A nanobody against a Marivirga rhodanese-like protein

How can a binder cover exposed hydrocarbon while also satisfying the charges and backbone groups around it? That was the problem posed by a site on a rhodanese-like domain-containing protein from Marivirga, where small hydrophobic side chains lay among loops bearing glutamate, lysine and histidine. All structures and binding outcomes here were computed, not measured.

The target sequence: MPNYKNLTIQEFDQGIKENPEAIILDVRTPSEFASGHLEHAVNAPNISEAISSLDPEKEYFVHCRVGGRSAVTAQYLSMKGFKNINNLNDSIDNTSLKLHKSSVKVA

The starting nanobody: QVQLQESGGGLVQPGGSLRLSCAASGRTSSTYAMGWFRQAPGKGREFVASIEGIFGNTDYTDSVKGRFTISRDNAKNTMYLQMNNLKPEDTATYYCARAKGHGITSDPEEYDHWGQGTQVTVSS

In silico complex, binder last:
Amino acid sequence: MPNYKNLTIQEFDQGIKENPEAIILDVRTPSEFASGHLEHAVNAPNISEAISSLDPEKEYFVHCRVGGRSAVTAQYLSMKGFKNINNLNDSIDNTSLKLHKSSVKVA
Amino acid sequence: QVQLQESGGGLVQPGGSLRLSCAASGRTSSTYAMGWFRQAPGKGREFVASIEGIFGNTDYTDSVKGRFTISRDNAKNTMYLQMNNLKPEDTATYYCARAKGHGITSDPEEYDHWGQGTQVTVSS
Repeated sequence: MPNYKNLTIQEFDQGIKENPEAIILDVRTPSEFASGHLEHAVNAPNISEAISSLDPEKEYFVHCRVGGRSAVTAQYLSMKGFKNINNLNDSIDNTSLKLHKSSVKVA
Repeated sequence: QVQLQESGGGLVQPGGSLRLSCAASGRTSSTYAMGWFRQAPGKGREFVASIEGIFGNTDYTDSVKGRFTISRDNAKNTMYLQMNNLKPEDTATYYCARAKGHGITSDPEEYDHWGQGTQVTVSS
């Protein structure tokens, strides 16, 4: 059975504030990420390629745009033995945390 | 705790190149993002480049894109800034820093470990 939590946006934002060692996985496309992302978030659009770089003992906060892609990612990580996975079951657009834009390439 | 030590600064002519190094020692971890900042006299610290620790993704301030390249060698606990086509406006003290978290940030308040700086002077 997958062992991950589904969080509201309020629980998600609060959990991030409480644990600065946690890893925030943003599983949206690189273009979506560059347009605005949570501070300290790490873009992981292909979790099967990323998983070997991830410590299964860390706490993870996983999100996408509205919760679909991140739920699939959270289930995958849970099945691979990750024990502390928090999925955002809400739109990231509802976050109270500040978003940062990566530098958009300007020609 | 971690200690950061910059090296590689110096005097160079416009158009020249320098490579800065940032050696980390103490309690190191390769998963934290790292960054380079610079400070010219009379100005605040400004973001130059950052590299996130997990996948190595990078970000740069616009004025250095295409000229500067940040990289890291986790086996040596060392981050680098390759600076090409240097301009007088690049003259500053350059600081390396380690972020509080794992992802890229350009906000200096999100960095909690700083080196002492290395001087880069671009002058004819």

Numbering ran sequentially along each chain. Initially, the binder's CDR2 loop covered target Ile23 and Val42, CDR3 ran past target Glu39 and His40, and CDR1 reached target Glu21. Each design was made from, and compared with, the best so far, called the parent sequence.

Gly103→Thr rendered the binder less potent in the prediction. This CDR3 glycine had hydrogen-bonded through its backbone to target His40, and the variant could not be placed reliably. A branched side chain probably crowded that close approach.

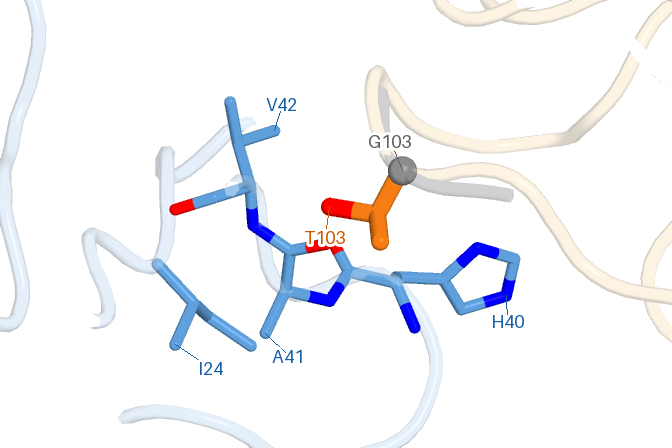
Gly103→Thr is overlaid on the parent pose near target His40 and Val42, with the old residue gray, the new orange and the target blue. Only one of the repeated predictions is pictured each time, with dashes for its possible hydrogen bonds; only those that persist from model to model count as bonds in the text.

The Gly103→Tyr/Glu110→Val substitutions reduced predicted affinity. Both original CDR3 residues had hydrogen-bonded to target His40, and the new binding geometry was uncertain. Either added bulk or the missing carboxylate could have been responsible.

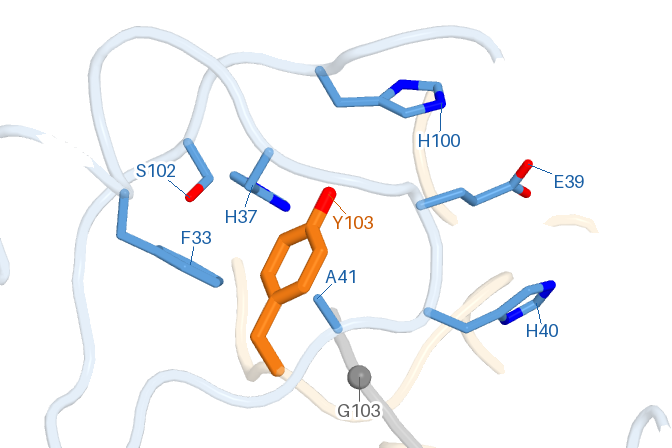
Gly103→Tyr is shown with target Phe33, His37, Glu39 and His40.

Engineered into the parent sequence, Asn57→Asp/Ile104→Tyr tightened predicted binding, and both changes were kept. Binder position 57, in CDR2, still grazed target Asn43. In CDR3, Tyr104 brushed target Phe33 and His37, where isoleucine had brushed His37, His40 and Ala41. Binder Ile54 lost its packing against target Leu54. An aromatic neighborhood may have suited tyrosine, but such faint contacts did not explain the gain.

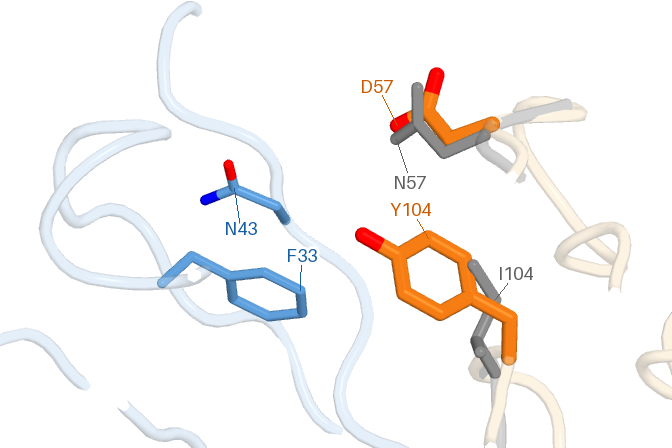
Asn57→Asp/Ile104→Tyr is shown with target Phe33 and Asn43.

Ile54→Arg, compared with this new parent, was predicted to reduce affinity sharply. The CDR2 isoleucine had nestled against target Ile23, Val42 and Ser53. Arginine gave no dependable arrangement, plausibly because a long, charged side chain suited this mostly nonpolar patch poorly.

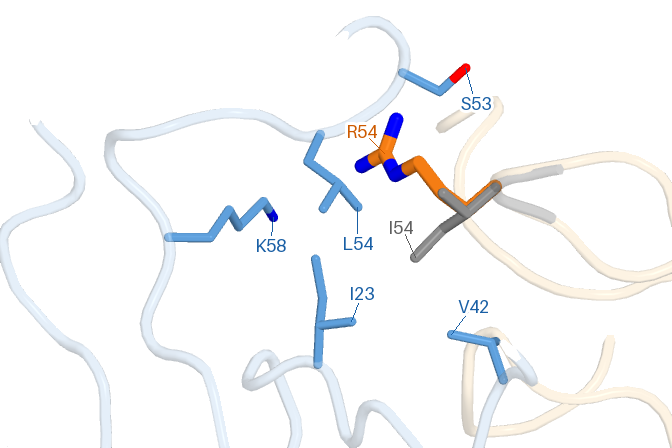
Ile54→Arg is overlaid on the parent pose near target Ile23, Val42 and Ser53.

Phe55→Pro/Thr105→Ser: a far worse predicted binder, with no trustworthy placement. In CDR2, Phe55 had spanned target Val42, Ala44, Ala50, Ser53 and Leu54, while CDR3's Thr105 had hydrogen-bonded to target Glu39. Trading a broad aromatic ring for backbone-constraining proline seemed costly, although the two changes were not separated.

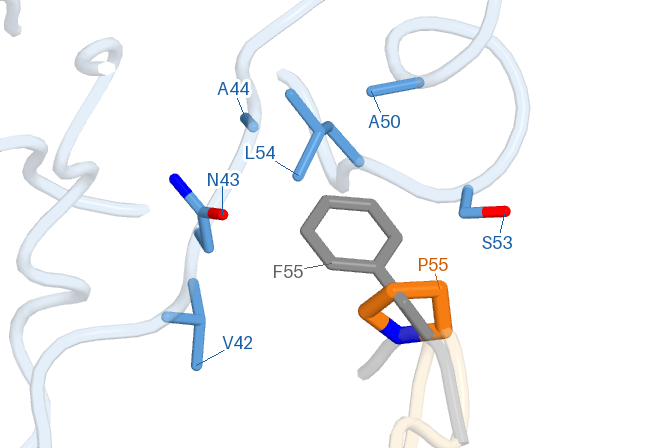
Phe55→Pro is overlaid on the parent pose near target Val42, Ala44 and Ala50.

The Asp59→Glu variant's computed affinity increased, and it became the parent sequence. This CDR2 residue exchanged hydrogen bonds to target Ser102 and Ser103 for one to His100. Meanwhile, binder Tyr104 gained packing against that histidine, and binder Ser106 bonded to the target's Lys101 backbone and rested against its Ser103. One extra methylene apparently let the same charge reach a more favorable partner.

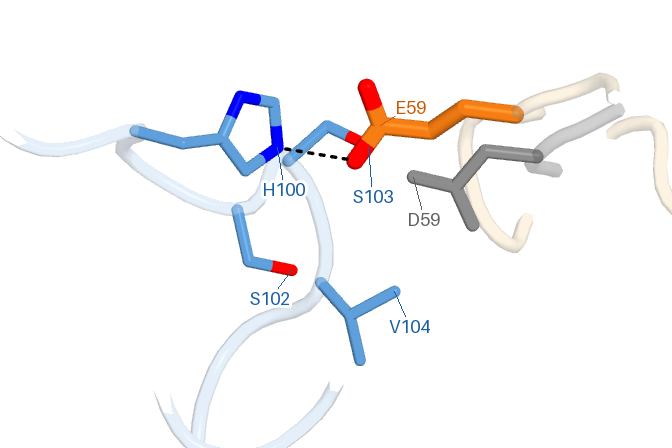
Asp59→Glu is shown with target His100, Ser102 and Ser103.

Glu59→Arg/Glu110→Phe rendered the modelled binder far less potent, and its position uncertain. Binder Glu59 had bonded to target His100, while binder Glu110 had bonded to target His40 and formed a salt bridge with target Lys98. Neither new side chain could accept those hydrogen bonds, a likely reason for the loss.

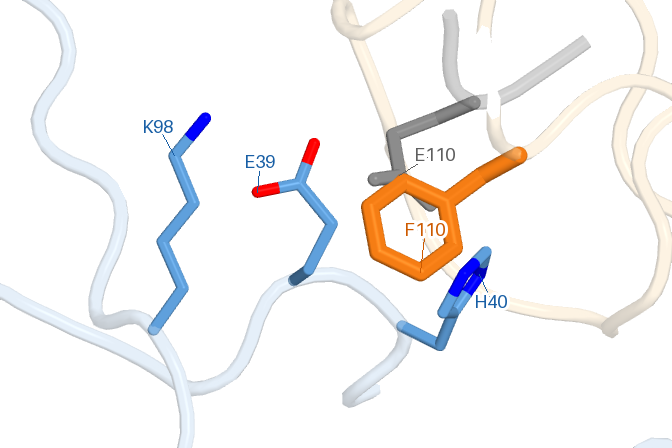
Glu110→Phe is shown with target Glu39, His40 and Lys98.

The Glu52→Thr/Glu59→Asp substitutions greatly reduced predicted affinity. In the parent, CDR2's Glu52 had lain against target Val42, and its Glu59 had reached target His100. Shortening both may have weakened these contacts, but no reliable complex emerged to show it.

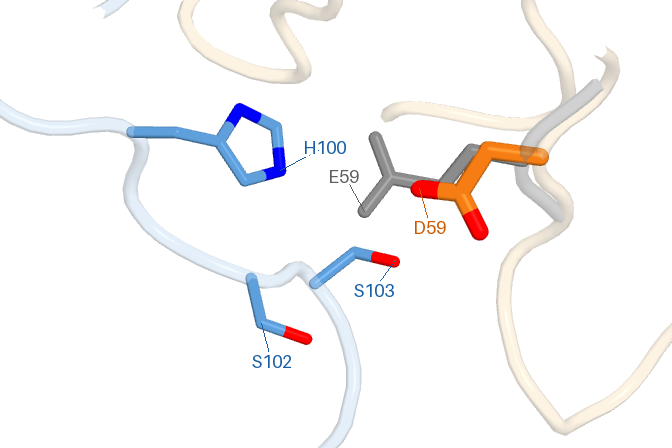
Glu59→Asp is overlaid on the parent pose near target His100, Ser102 and Ser103.

Introduced into the parent sequence, Glu52→Asp/Ala99→Ser tightened modelled binding, and both were carried forward. Binder Asp52 still leaned on target Val42, and CDR3's Ser99, like alanine, only skimmed target His40. These unchanged contacts left the improvement unexplained.

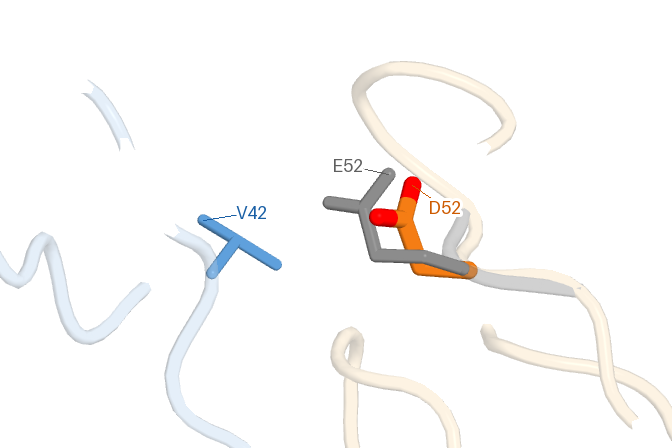
Glu52→Asp is shown with target Val42.

Ser99→Asn/Asp107→Ala, compared with that parent, was predicted to reduce affinity greatly. Binder Asn99 gained a hydrogen bond to target His40. Removing CDR3's Asp107 relieved a close approach to the like-charged target Glu39, but sacrificed a salt bridge with target Lys98. Binder Glu109 paired with that lysine instead, yet the new contacts apparently did not compensate.

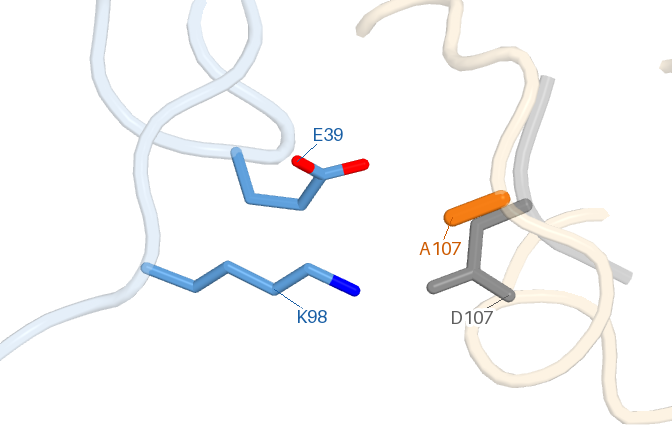
Asp107→Ala is shown with target Glu39 and Lys98.

Thr31→Pro/Glu59→Asp: a worse binder, by prediction. CDR1's position 31 lost its glancing contact with target Lys58. Binder position 59 gave up hydrogen bonds to target His100 and the Ser103 backbone, merely grazing Ser102, and the binder's framework Tyr60 lost its backbone bond to target Ser103. Shorter reach may have mattered, as may proline's rigidity.

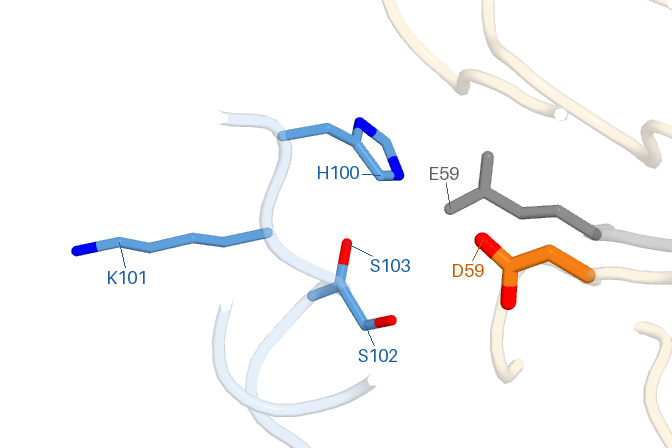
Glu59→Asp is shown with target His100, Ser102 and Ser103.

The Thr31→Asn/Tyr32→Trp variant's predicted affinity increased, making it the parent sequence. In CDR1, Asn31 remained just within reach of target Lys58, while Trp32 packed against target Glu21, to which tyrosine had hydrogen-bonded. The larger ring may have covered glutamate's hydrocarbon stem usefully, though neither change was tested alone.

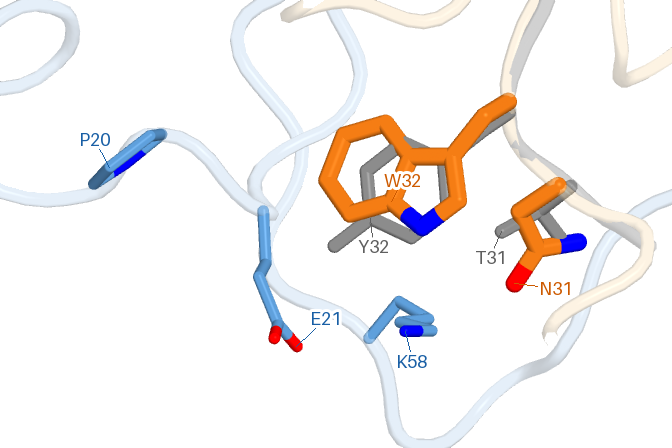
Thr31→Asn/Tyr32→Trp is shown with target Pro20, Glu21 and Lys58.

Glu59→Asp/Glu110→Asp rendered the binder much less potent in the calculation. Binder Asp59 bonded to target Ser102 instead of His100 and Ser103. Binder Asp110 picked up target His100, but lost the hydrogen bond to target His40 and the bridge to Lys98. Binder Thr105 also released target Glu39. With charge conserved, the result suggested that side-chain length mattered.

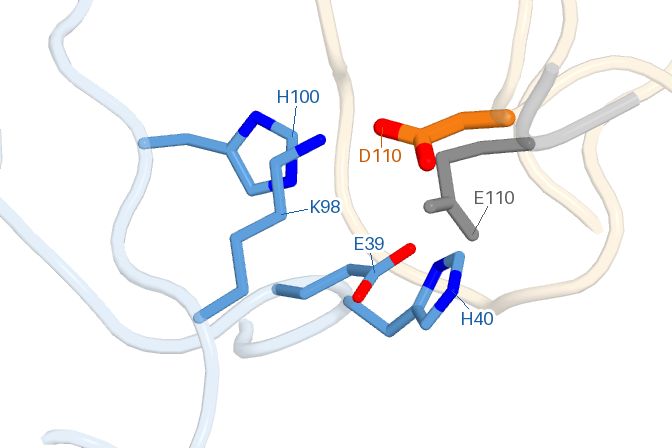
Glu110→Asp is shown with target Glu39, His40, Lys98 and His100.

The Glu59→Asp/Asp107→Glu substitutions sharply reduced computed affinity. Binder Asp59 bonded to target Ser103 but not His100, and binder Glu107 failed to keep the salt bridge with target Lys98. A new bond from binder Tyr104 to target Ser102 seemingly could not make up for the repositioned acids.

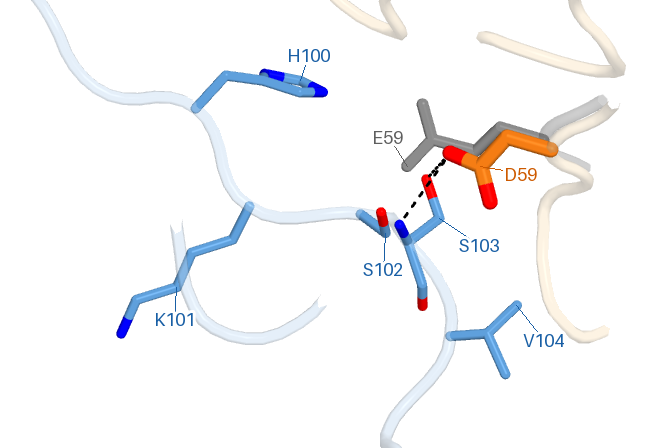
Glu59→Asp is shown with the target stretch from His100 to Val104.

Built into the parent sequence, Asp52→Trp/Asp107→Lys greatly loosened predicted binding and left no credible placement. Tryptophan may have been too large where binder Asp52 had met target Val42, and lysine put a positive charge where an acid had paired with target Lys98.

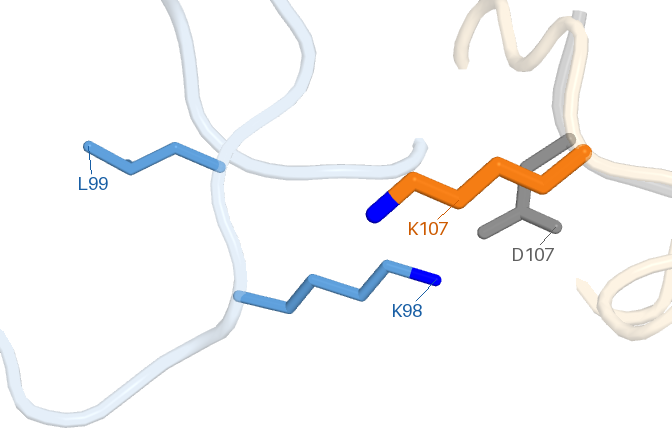
Asp107→Lys is overlaid on the parent pose near target Lys98 and Leu99.

Asp52→Ser/Phe55→Ile, compared with the parent sequence, was expected to reduce affinity steeply. Both original residues had touched target Val42, and the phenylalanine had covered a patch extending to target Leu25, Ala50 and Leu54. The new geometry was unresolved, but isoleucine, although hydrophobic, perhaps could not match the ring's coverage.

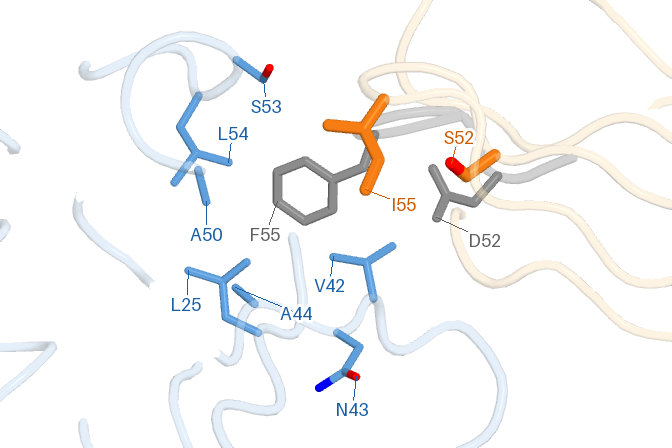
Asp52→Ser/Phe55→Ile is overlaid on the parent pose near target Leu25, Val42 and Leu54.

Ser106→His: essentially no change in predicted binding, so serine stayed. The CDR3 serine had hardly met target His100, whereas histidine packed against it and bonded to the target's Lys101 backbone. Binder Tyr104 also gained packing with target His100. The cost of stripping water from polar groups may have offset these additions.

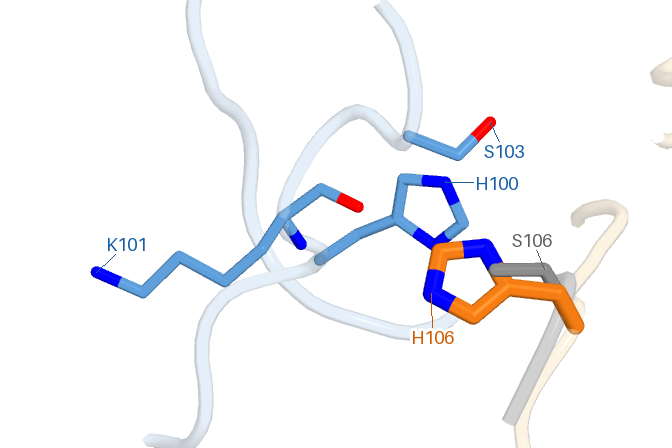
Ser106→His is shown with target His100, Lys101 and Ser103.

The His102→Trp/Thr105→Ser variant's modelled affinity decreased greatly. In CDR3, Trp102 kept contact with target Ile23 and the Glu21 backbone and reached target Lys58, but lost histidine's bond to the target's Ala22 backbone. Binder Ser105 still bonded to target Glu39, which no longer sat close to binder Asp107 and Glu110. The missing bond or extra bulk may have hurt, but the contacts hardly explained so large a drop.

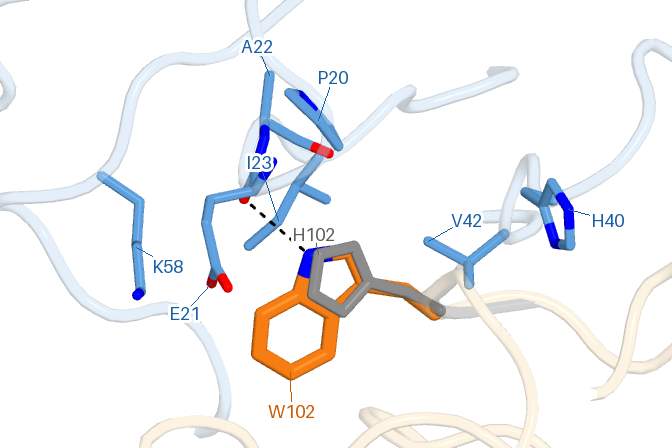
His102→Trp is shown with target Glu21, Ala22, Ile23 and Lys58.

Trp32→Tyr/Ser99→Leu rendered the binder far less potent in the model, and it shifted on the target. Binder Tyr32 found no stable partner where tryptophan had covered target Glu21, and binder Leu99 only grazed target His40. Binder Asp52 left target Val42, and binder Asp107 lost its bridge to target Lys98. Leucine's bulk or the smaller ring may have displaced the loops.

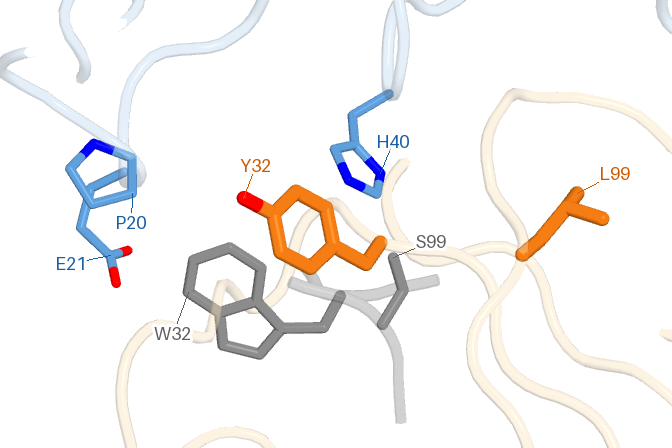
Trp32→Tyr/Ser99→Leu is shown with target Pro20, Glu21 and His40.

The best design overall carried Thr31→Asn/Tyr32→Trp/Glu52→Asp/Asn57→Asp/Asp59→Glu/Ala99→Ser/Ile104→Tyr. It was predicted to bind far better than the start, with a confidently modelled interface.

Its sequence: QVQLQESGGGLVQPGGSLRLSCAASGRTSSNWAMGWFRQAPGKGREFVASIDGIFGDTEYTDSVKGRFTISRDNAKNTMYLQMNNLKPEDTATYYCARSKGHGYTSDPEEYDHWGQGTQVTVSS

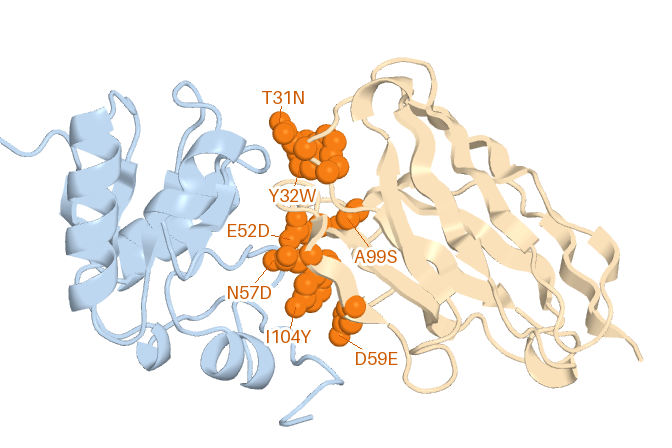
The final complex shows the target in pale blue, the binder in pale orange and the changed side chains as orange spheres.

What, then, did this target want? The predictions favored a hydrophobic center in CDR2, with aliphatic Ile54 against target Ile23 and Val42 and aromatic Phe55 spread from target Val42 toward Ala50 and Leu54. In CDR3, they favored His102 bonding to the target backbone, glycine at 103 beside target His40, and Thr105's hydroxyl at target Glu39.

Around that center, they favored acids of particular lengths: binder Glu59 for target His100, binder Asp107 for target Lys98, and binder Glu110 for target His40 and Lys98. Only Glu59 was isolated as an improvement. The binder's aromatic Trp32 and Tyr104 and compact Asp52 and Ser99 each arrived in a paired change.

The predictions argued against charge at binder position 54 and bulk at 103. Paired changes also cautioned against losing the ring at 55, enlarging 99 or 102, and removing, reversing or resizing those three acids. Extra contacts alone did not guarantee better predicted binding.